The binder covers a mostly nonpolar patch on RecR, a recombination protein from an unclassified Spirochaetota bacterium; RecR proteins help repair DNA. A target helix runs through the middle of the patch, offering small and greasy side chains with an acid among them. A loop rich in proline lies on one side, and basic residues sit at the edge. Everything below, structures and binding outcomes alike, was computed from models, and none of it has been measured.

Target sequence: MTTPSVYLDRVTKELSKLPGIGHKSASRIAFHLLKMGKPDVENIAASLIDLKNNIRACAECGGISDSEICSLCSDTGRERDVLCVVEGARDVLNIEASGEFKGRYHVLSGLISPLDGIGPEDLNISTLVKKCAAGGFEEIIMALSPTIEGDATTLYVASLISPFGIKVTRIAHGLPVGCDLEYVDCATIAKSIEGRVRI

Starting binder sequence: QDDFDDIMENVLEIADLLADRYREYHHLDDEVYDEIQEILEEVEEEFEEHDDFDEIEKELKELAEQTENPVVREFLAYFIWFFRWLQ

Predicted complex (target, then binder):
């Protein structure tokens, strides 16, 4: 769909590239930006540029960082003997939001997928194995998605770590608090029953 | 040799665990699950008769090309990957 302005079409096209934003939504955002004051639009543009120029991957864990080593890896108050392995940097933020985990993270930056051509060498697996070989961990928690890719990655990583004698666990897959069982899919129910605990 | 036996045992164990996940996630009927299990049994027999990773890998790739069921083809892709990268 074209508009009377090449600038409006261009912004709409670029916004359409974002996940969850179709052409109609992108057009609404573009028209809203047109109504905004120029300084506010300039702040949005500058913030996007600053994000791309200043965010890096933590050299220790692979998470989001303003510095070479992120604030979580630099935090001396965190437990050093438990490591939580996650797929991506957003997962770190999600687990942190719970307030329940006191250990440290390792970000794989993806999952193995032979069909997509993503092998172990494309991920932060060798660095994880080196950390485990260096010692000091009592437990590695595999917090990957309960999908074929996530389970395949979990099985692969666990086999590489098993020679070191470290306890390897998998994050529990339970029902959401307050959920109605009627609306929970079969795979989630099966995982919850598998992970049941004795009272 | 010991390394070959150990690697093949590890690969088959992981592949069997993944087959169980495929059954759970795809709600496989018994026929499709049995096909996957038959493939694992055939590979175990090839392991007993051969200790040549390249020959076994070649046979798995040929089987994957001939398999029409997309779930079984996907499983074979992971199996070939485990076979290749757990050596």
């Amino acid at each position: 769909m074209t508009t009377p302005s090449v600038y409006l079409d261009r912004v709409t096209k670029e916004l359409s590239k974002l996940p969850g934003i179709g052409h109609k939504s992108a057009s609404r955002i573009a028209f809203h930006l047109l109504k905004m004051g120029k300084p506010d639009v300039e702040n949005i543009a500058a913030s996007l540029i600053d994000l791309k120029n200043n965010i890096r991957a933590c050299a220790e864990c692979g998470g989001i960082s303003d510095s070479e080593i992120c604030s979580l890896c630099s935090d001396t108050g965190r437990e050093r003997d438990v490591l939580c392995v996650v797929e991506g940097a957003r997962d770190v933020l999600n687990i942190e939001a719970s307030g329940e985990f006191k250990g440290r993270y390792h970000v794989l930056s993806g999952l193995i997928s032979p069909l997509d051509g993503i092998g172990p060498e494309d991920l932060n697996i060798s660095t994880l194995v080196k950390k485990c070989a260096a010692g000091g961990f009592e437990e590695i928690i595999m917090a990957l998605s309960p999908t074929i890719e996530g389970d395949a990655t979990t099985l692969y990583v666990a086999s590489l770590i098993s020679p070191f004698g470290i306890k390897v666990t998998r994050i529990a897959h339970g029902l959401p608090v307050g959920c109605d069982l009627e609306y929970v899919d079969c795979a989630t129910i099966a995982k919850s029953i598998e992970g049941r605990v004795r009272i | 040799q010991d390394d070959f036996d150990d690697i093949m045992e590890n690969v088959l164990e992981i592949a069997d665990l993944l087959a169980d996940r495929y059954r759970e996630y795809h709600h496989l009927d018994d026929e499709v699950y049995d096909e996957i299990q038959e493939i694992l049994e055939e590979v175990e027999e090839e392991f007993e008769e051969h200790d040549d990773f390249d020959e076994i890998e070649k046979e798995l790739k040929e089987l994957a090309e001939q398999t029409e069921n997309p779930v079984v083809r996907e499983f074979l892709a992971y199996f070939i990957w485990f076979f290749r990268w757990l050596q």

The 87-residue minibinder met this patch with its first and fourth helices. On the first, Ile14, Leu17 and Leu18 lay against target Leu155 and Ala152, Tyr22 met Ile148, and Arg21, Glu24 and Tyr25 reached the charged residues Asp151 and Lys191. On the fourth, Glu74, Tyr78, Trp81, Phe82 and Trp85 ran along target residues from Ile112 to Pro120 and across to Tyr156. This design was the first baseline.

## Tyrosine 25 to arginine

Binder Tyr25, on the first helix, packed against target Pro146, Thr147, Ile148, Asp151 and Lys191. Its side chain also hydrogen-bonded to Asp151 and to the backbone of Pro146. With arginine there, the variant was much less likely to bind, by the model, and the baseline stayed. No reliable placement came back for Arg25, so its contacts are unknown. A likely problem is positive charge brought close to target Lys191.

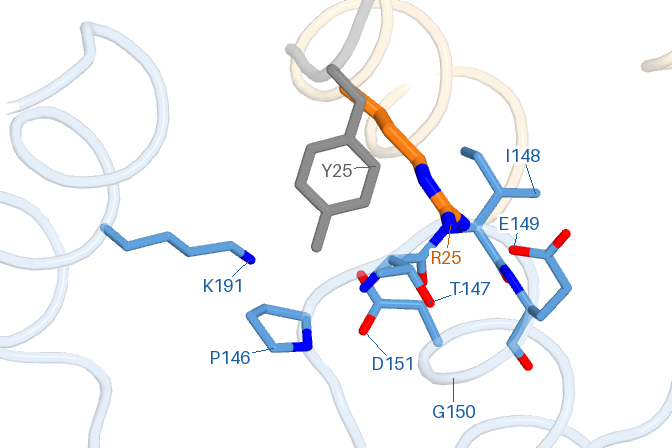
Tyrosine 25 to arginine, with the old side chain gray, the new one orange and target residues including Pro146, Ile148, Asp151 and Lys191 blue; the variant is laid onto the earlier design's pose. In every panel, a dashed line is a polar contact in that particular model; the discussion ignores those that don't recur across predictions.

## Tyrosine 78 to tryptophan

Tyr78, in the middle of the fourth helix, rested on target Pro114, Ile148 and Ala152. The edit to tryptophan was predicted to destabilize the complex severely, leaving the baseline unchanged. The model did not settle on a trustworthy position for Trp78. Tryptophan is larger than tyrosine, and the space between these residues may be too tight for it.

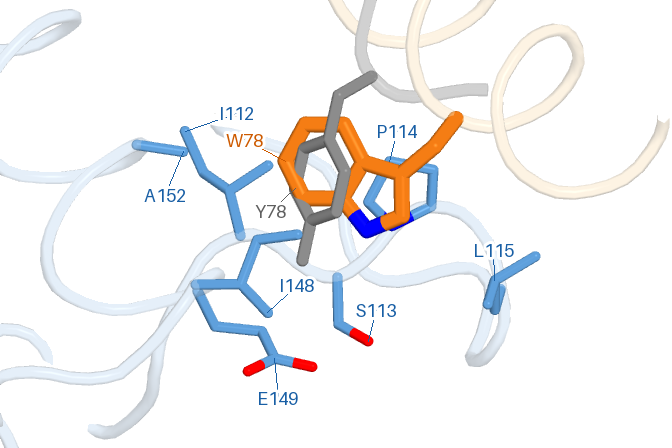
Tyrosine 78 to tryptophan, beside target Pro114, Ile148 and Ala152.

## Glutamate 74 to methionine, tryptophan 81 to aspartate

Both edits fell on the fourth helix. Glu74 packed against target Leu115, with its negative charge near that of Glu149, while Trp81 covered Ile112, Pro114 and Pro120. Together the edits were computed to be highly unfavorable, and neither was kept. Neither new side chain could be placed with confidence. Aspartate is small and charged, a poor match for the nonpolar surface under Trp81, but the pair does not show which edit did the harm.

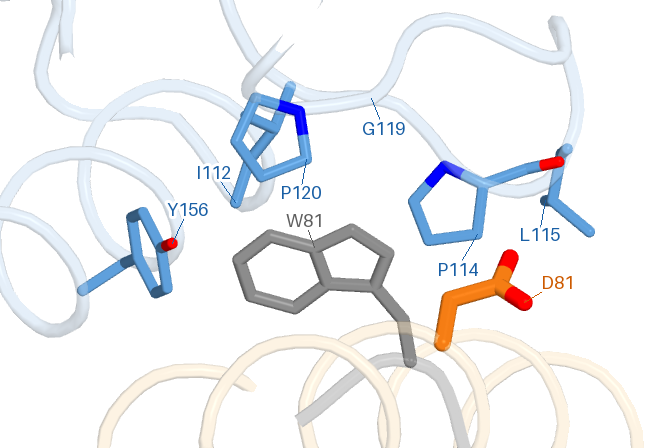
Tryptophan 81 to aspartate, near target Ile112, Pro114 and Pro120, with the variant laid onto the earlier design's pose.

## Glutamate 74 to isoleucine

This variant changed position 74 alone, again starting from Glu74 against target Leu115 and near Glu149. Predicted affinity decreased sharply, so glutamate remained in the baseline. Ile74 had no dependable modelled position. The contacts do not explain the result: isoleucine should suit Leu115, and it removes a like charge near Glu149.

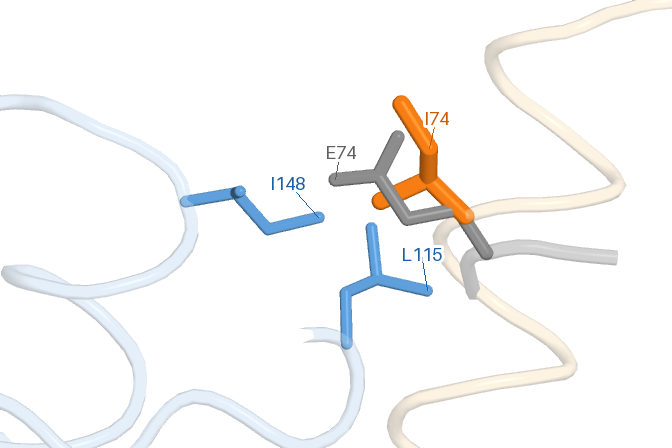
Glutamate 74 to isoleucine, with target Leu115 and Ile148.

## Leucine 18 to lysine, tryptophan 85 to leucine

Leu18, on the first helix, packed on target Ala152. Trp85, near the end of the fourth, packed on Pro120 and Tyr156. With both edits in place, the variant was far less likely to bind, by the model, and the baseline held. Contacts for Lys18 and Leu85 could not be read from the uncertain model. A charged lysine fits poorly against a nonpolar patch, and leucine gives up an aromatic ring, but the two effects cannot be separated here.

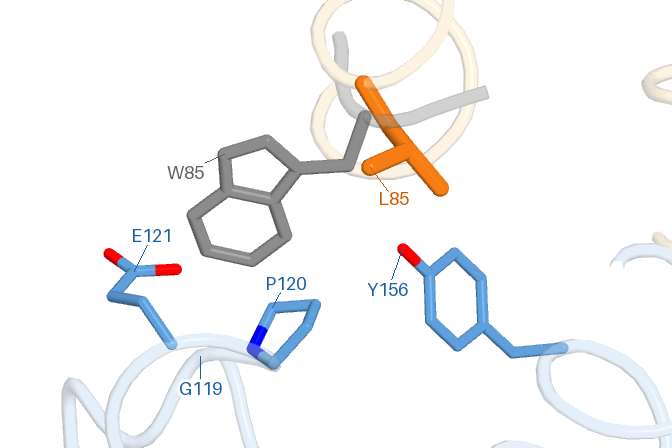
Tryptophan 85 to leucine, by target Pro120 and Tyr156, with the variant laid onto the earlier design's pose.

## Tryptophan 85 to histidine

Position 85 was edited alone this time, from the same tryptophan against target Pro120 and Tyr156. Histidine was predicted to stabilize the complex, a plain improvement, and became part of the new baseline. His85 still packed on both residues, and its backbone gained a hydrogen bond to Tyr156. The likely reason is that a smaller, more polar aromatic ring can still cover this edge.

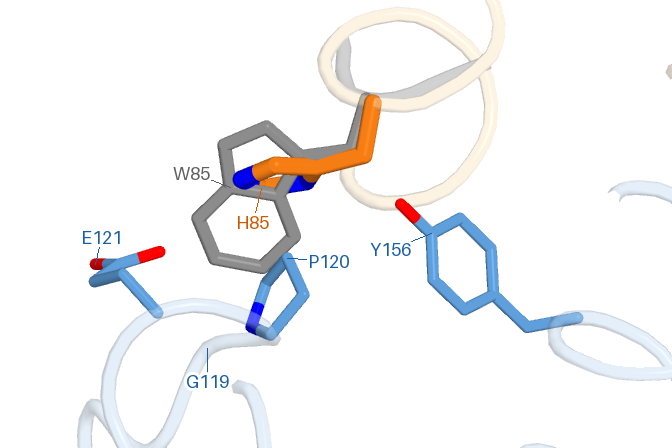
Tryptophan 85 to histidine, beside target Pro120 and Tyr156.

## Tyrosine 78 to methionine

Now on the histidine 85 baseline, Tyr78 still touched target Pro114, Ile148 and Ala152. Methionine in its place was computed to be strongly unfavorable, and tyrosine was retained. Met78 kept Pro114 and Ala152 but lost Ile148, and binder Glu24 lost its salt bridge with target Lys191. Methionine is nonpolar but has no ring, which may leave it a weaker filler here.

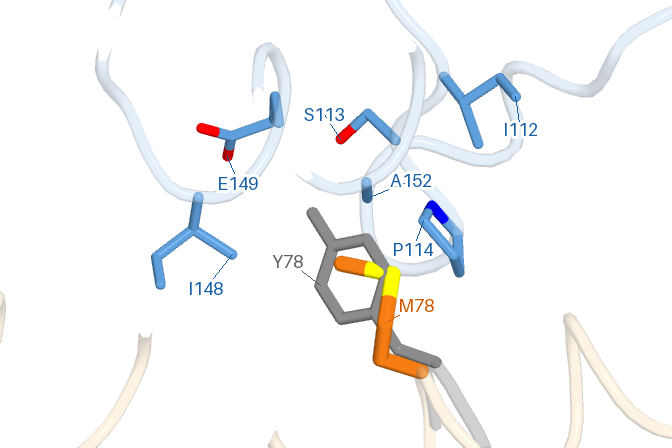
Tyrosine 78 to methionine, with target Pro114, Ile148 and Ala152.

## Arginine 21 to alanine, tryptophan 81 to isoleucine

In this baseline, Arg21 packed on target Asp151 and formed a salt bridge with it, though it also sat near the positive Arg170 and Lys191. Trp81 packed on Ile112, Pro114, Gly119, Pro120 and Tyr156. The paired edits left predicted affinity about level, so the baseline was not replaced. Ala21 made only slight contact with Ile148 and Asp151, while Ile81 kept Ile112, Pro114 and Pro120. His85 lost its backbone hydrogen bond, but Ile14 gained Ser159, Ala77 gained Pro114, and the Tyr78 side chain hydrogen-bonded to the backbone of Ile112. These gains may have offset the losses.

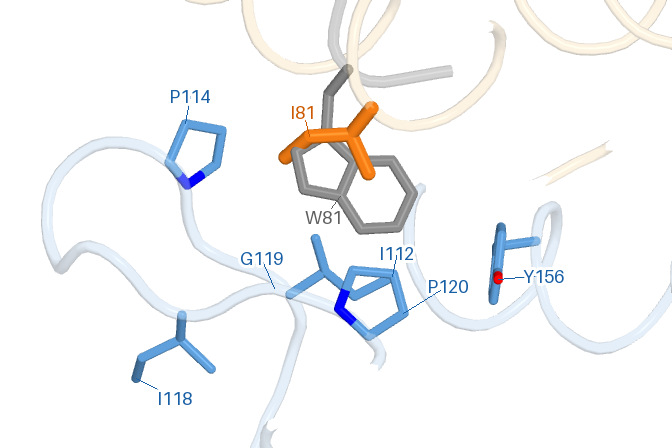
Tryptophan 81 to isoleucine, near target Ile112, Pro114, Pro120 and Tyr156.

## Arginine 21 to aspartate, tryptophan 81 to tyrosine

The same two positions were edited again, from the same baseline contacts. This pair was predicted to destabilize the complex badly and was not carried forward. Asp21 lay against target Asp151, negative beside negative. Tyr81 kept Ile112, Pro114 and Gly119 but lost Pro120 and Tyr156. The small gains at Ile14, Ala77 and Tyr78 appeared again, yet Glu24 lost its salt bridge with Lys191, and Tyr25 lost Thr147 and its hydrogen bond to Asp151. Repulsion between the two acids is a plausible cause, though the tyrosine edit may share the blame.

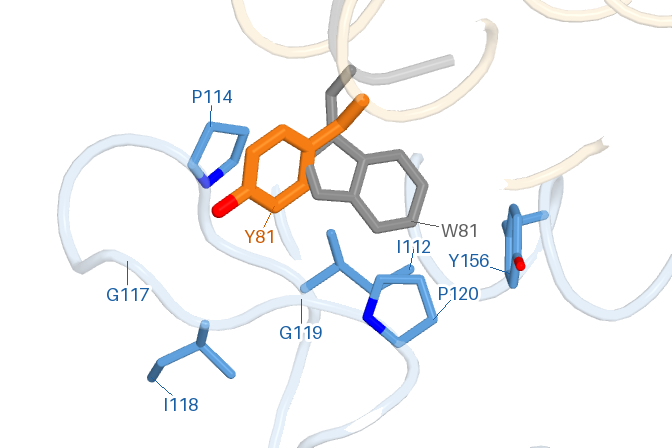
Tryptophan 81 to tyrosine, with target Ile112, Pro114, Gly119, Pro120 and Tyr156.

## Leucine 18 to alanine

In the baseline, Leu18 packed on target Ala152 and Leu155. Trimming it to alanine made the variant much less likely to bind, by the model, and leucine stayed. The position of Ala18 was too uncertain to assign contacts. Alanine is also nonpolar, so the likely loss is size: it is too short to fill the space leucine occupied.

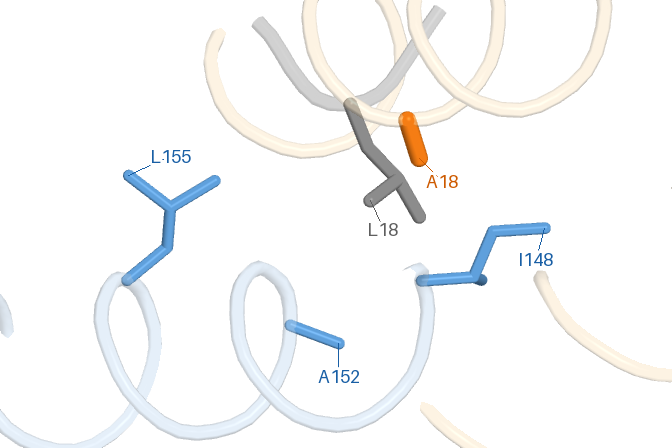
Leucine 18 to alanine, facing target Ala152 and Leu155.

## Tyrosine 25 to arginine, with histidine 85 present

The first edit was repeated on the newer baseline, where Tyr25 had the same contacts as at the start. Predicted affinity decreased plainly, though less drastically than before, and tyrosine was kept. This time the model placed Arg25: it packed on target Pro146, Thr147 and Ile148, hydrogen-bonded to the backbone of Pro146 and formed a salt bridge with Asp151. It also came near Arg170, and that like charge may outweigh the new salt bridge.

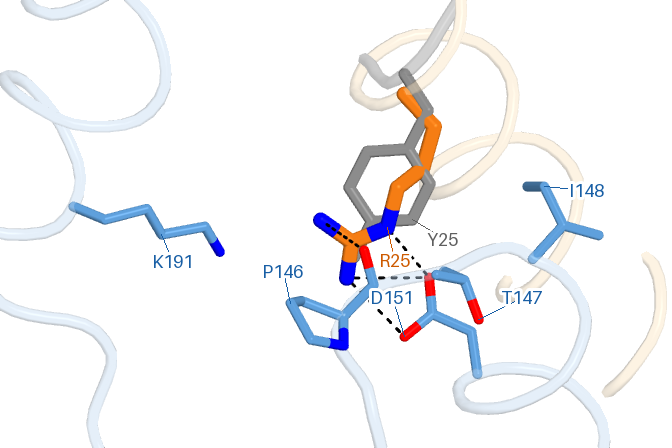
Tyrosine 25 to arginine on the histidine 85 baseline, with target Pro146, Thr147, Ile148, Asp151 and Lys191.

## Glutamate 24 to tyrosine

Glu24 packed on target Lys191 and formed a salt bridge with it, while also sitting near the negative Glu194. Tyrosine was computed to be neither clearly favorable nor unfavorable, and the baseline stayed as it was. Tyr24 held no lasting contact with the target, but binder Arg21 picked up a salt bridge with Glu194. That new charge pairing may have made up for the one lost.

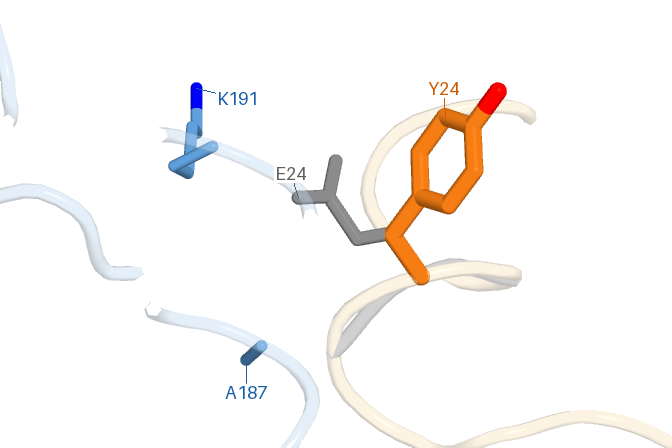
Glutamate 24 to tyrosine, by target Ala187 and Lys191.

## Histidine 26 to valine, tyrosine 78 to phenylalanine

His26 only grazed target Ile148, whereas Tyr78 packed on Pro114, Ile148 and Ala152. The pair was predicted to destabilize the complex strongly, so both original residues remained. Neither replacement had a settled position. Phenylalanine keeps the ring and loses only the hydroxyl, which may matter, but the valine edit cannot be ruled out as the cause.

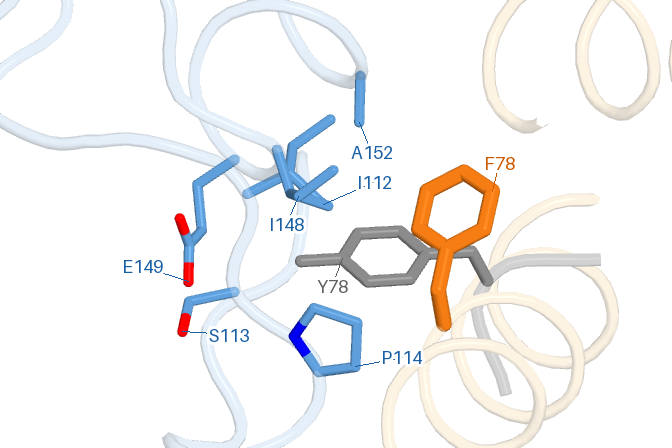
Tyrosine 78 to phenylalanine, beside target Pro114, Ile148 and Ala152.

## Tyrosine 25 to glycine

Tyr25 still had its packing from target Pro146 to Lys191 and its two hydrogen bonds. Glycine made binding far less likely, by the model, and was dropped. The model offered no firm placement around Gly25. With no side chain, glycine cannot replace any of those side-chain contacts, which is probably enough to explain the drop.

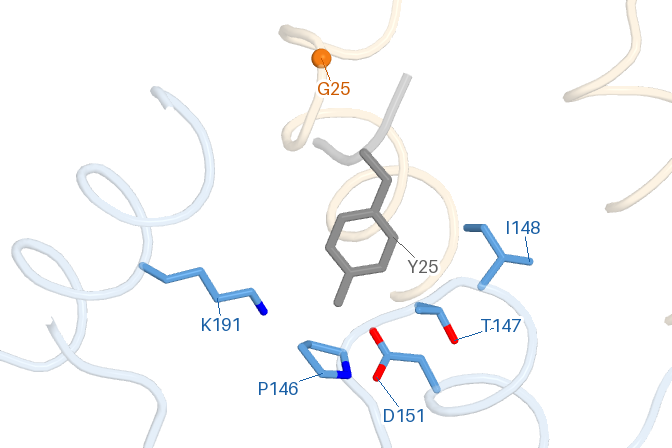
Tyrosine 25 to glycine, near target Pro146, Thr147, Ile148, Asp151 and Lys191, with the variant laid onto the earlier design's pose.

## Tyrosine 78 to lysine

Tyr78 was edited once more, from the same contacts with target Pro114, Ile148 and Ala152. Lysine was computed to be very unfavorable, and the baseline kept its tyrosine. Lys78 could not be positioned reliably. A positive charge is a likely misfit among these nonpolar side chains.

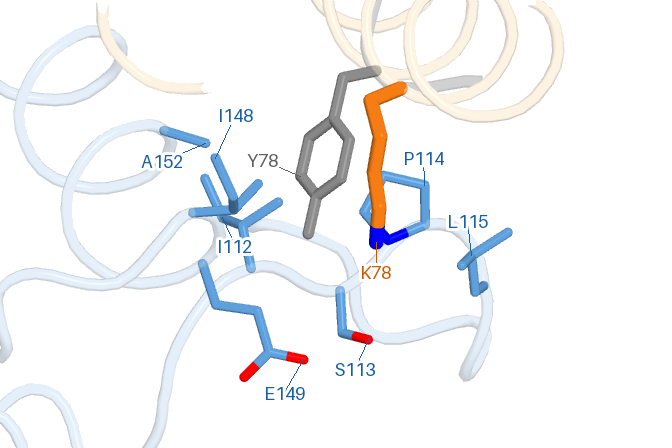
Tyrosine 78 to lysine, with target Pro114, Ile148 and Ala152, and the variant laid onto the earlier design's pose.

## Tyrosine 22 to phenylalanine, tyrosine 25 to leucine

Tyr22 packed on target Ile148, one turn before Tyr25 with its broader set of contacts and hydrogen bonds. Predicted affinity barely moved with both edits, and neither was adopted. Phe22 stayed on Ile148. Leu25 kept Thr147 and Ile148 but lost the hydrogen bonds and the other packing. Nonpolar contact may therefore supply much of what position 25 needs.

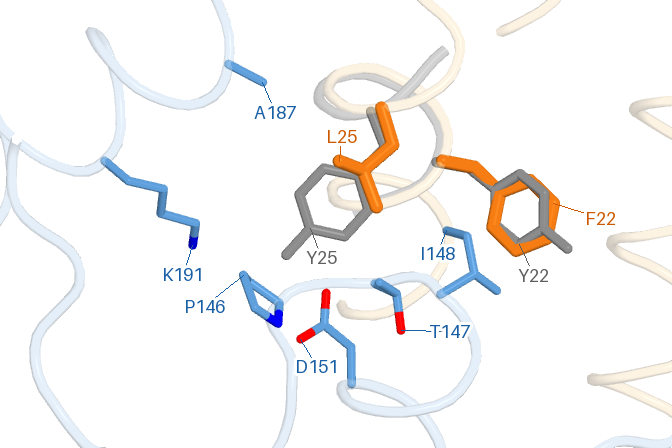
Tyrosine 22 to phenylalanine and tyrosine 25 to leucine, around target Thr147, Ile148, Asp151 and Lys191.

## Arginine 21 to serine, tyrosine 22 to phenylalanine

Arg21 had its salt bridge with target Asp151 but lay near Arg170 and Lys191; Tyr22 packed on Ile148. Together these edits were predicted to stabilize the complex, a plain gain, and both entered the baseline. Ser21 packed on Asp151 and hydrogen-bonded to it, and Phe22 kept Ile148. Trp81 lost Gly119 and His85 lost its backbone hydrogen bond, so neither contact seems essential. Serine may help by staying linked to Asp151 without adding positive charge near the basic residues, but the share due to each edit is unresolved.

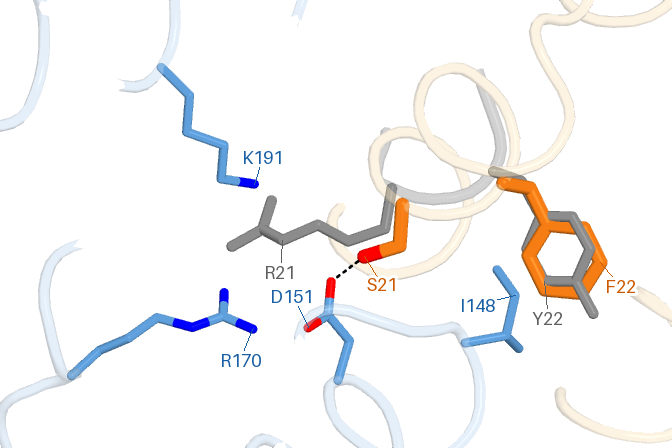
Arginine 21 to serine and tyrosine 22 to phenylalanine, with target Ile148, Asp151, Arg170 and Lys191.

## The final design and what this target wants

The last variant was the best overall. It carries serine 21, phenylalanine 22 and histidine 85, and is predicted to bind far better than the starting design.

Final binder sequence: QDDFDDIMENVLEIADLLADSFREYHHLDDEVYDEIQEILEEVEEEFEEHDDFDEIEKELKELAEQTENPVVREFLAYFIWFFRHLQ

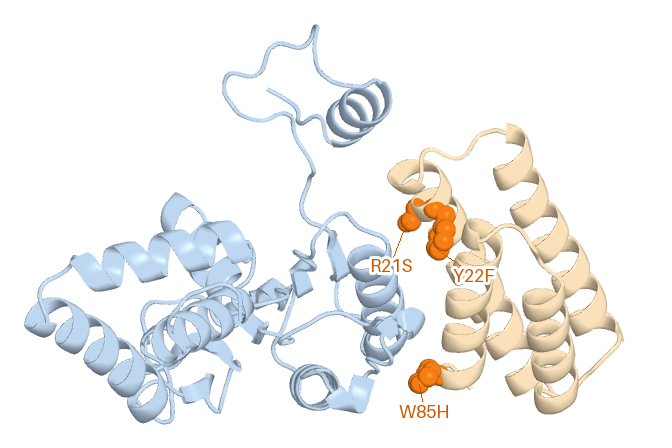
The whole final complex, target pale blue and binder pale orange, with the side chains that differ from the start as orange spheres.

The predictions favor a nonpolar core with selective polar contacts around it. Position 18 needs leucine's bulk against target Ala152 and Leu155; alanine alone was too small. Position 78 is the strictest: tyrosine suited Pro114, Ile148 and Ala152, while tryptophan, methionine and lysine each failed in the model. Phenylalanine failed too, but only alongside another edit.

Position 81 calls for broad nonpolar cover over Ile112, Pro114 and Pro120. Tryptophan served well and isoleucine was tolerated in a pair; aspartate and tyrosine appeared only in losing pairs. At position 85, histidine was favored over tryptophan beside Pro120 and Tyr156.

Near Asp151, charge deserves care. Serine at 21 belonged to the favored pair, alanine to a neutral one and aspartate to a poor one. Position 22 can be phenylalanine against Ile148. Position 25 should keep side-chain packing on Thr147 and Ile148: tyrosine worked, leucine was tolerated in a pair, and arginine and glycine were unfavorable.

Glutamate at 24 can pair with Lys191, but the predictions did not require it. Glutamate at 74 is best left alone, though the contacts do not show why. Above all, avoid lost bulk at the core, charge on the nonpolar patch, and added positive charge near Arg170 and Lys191.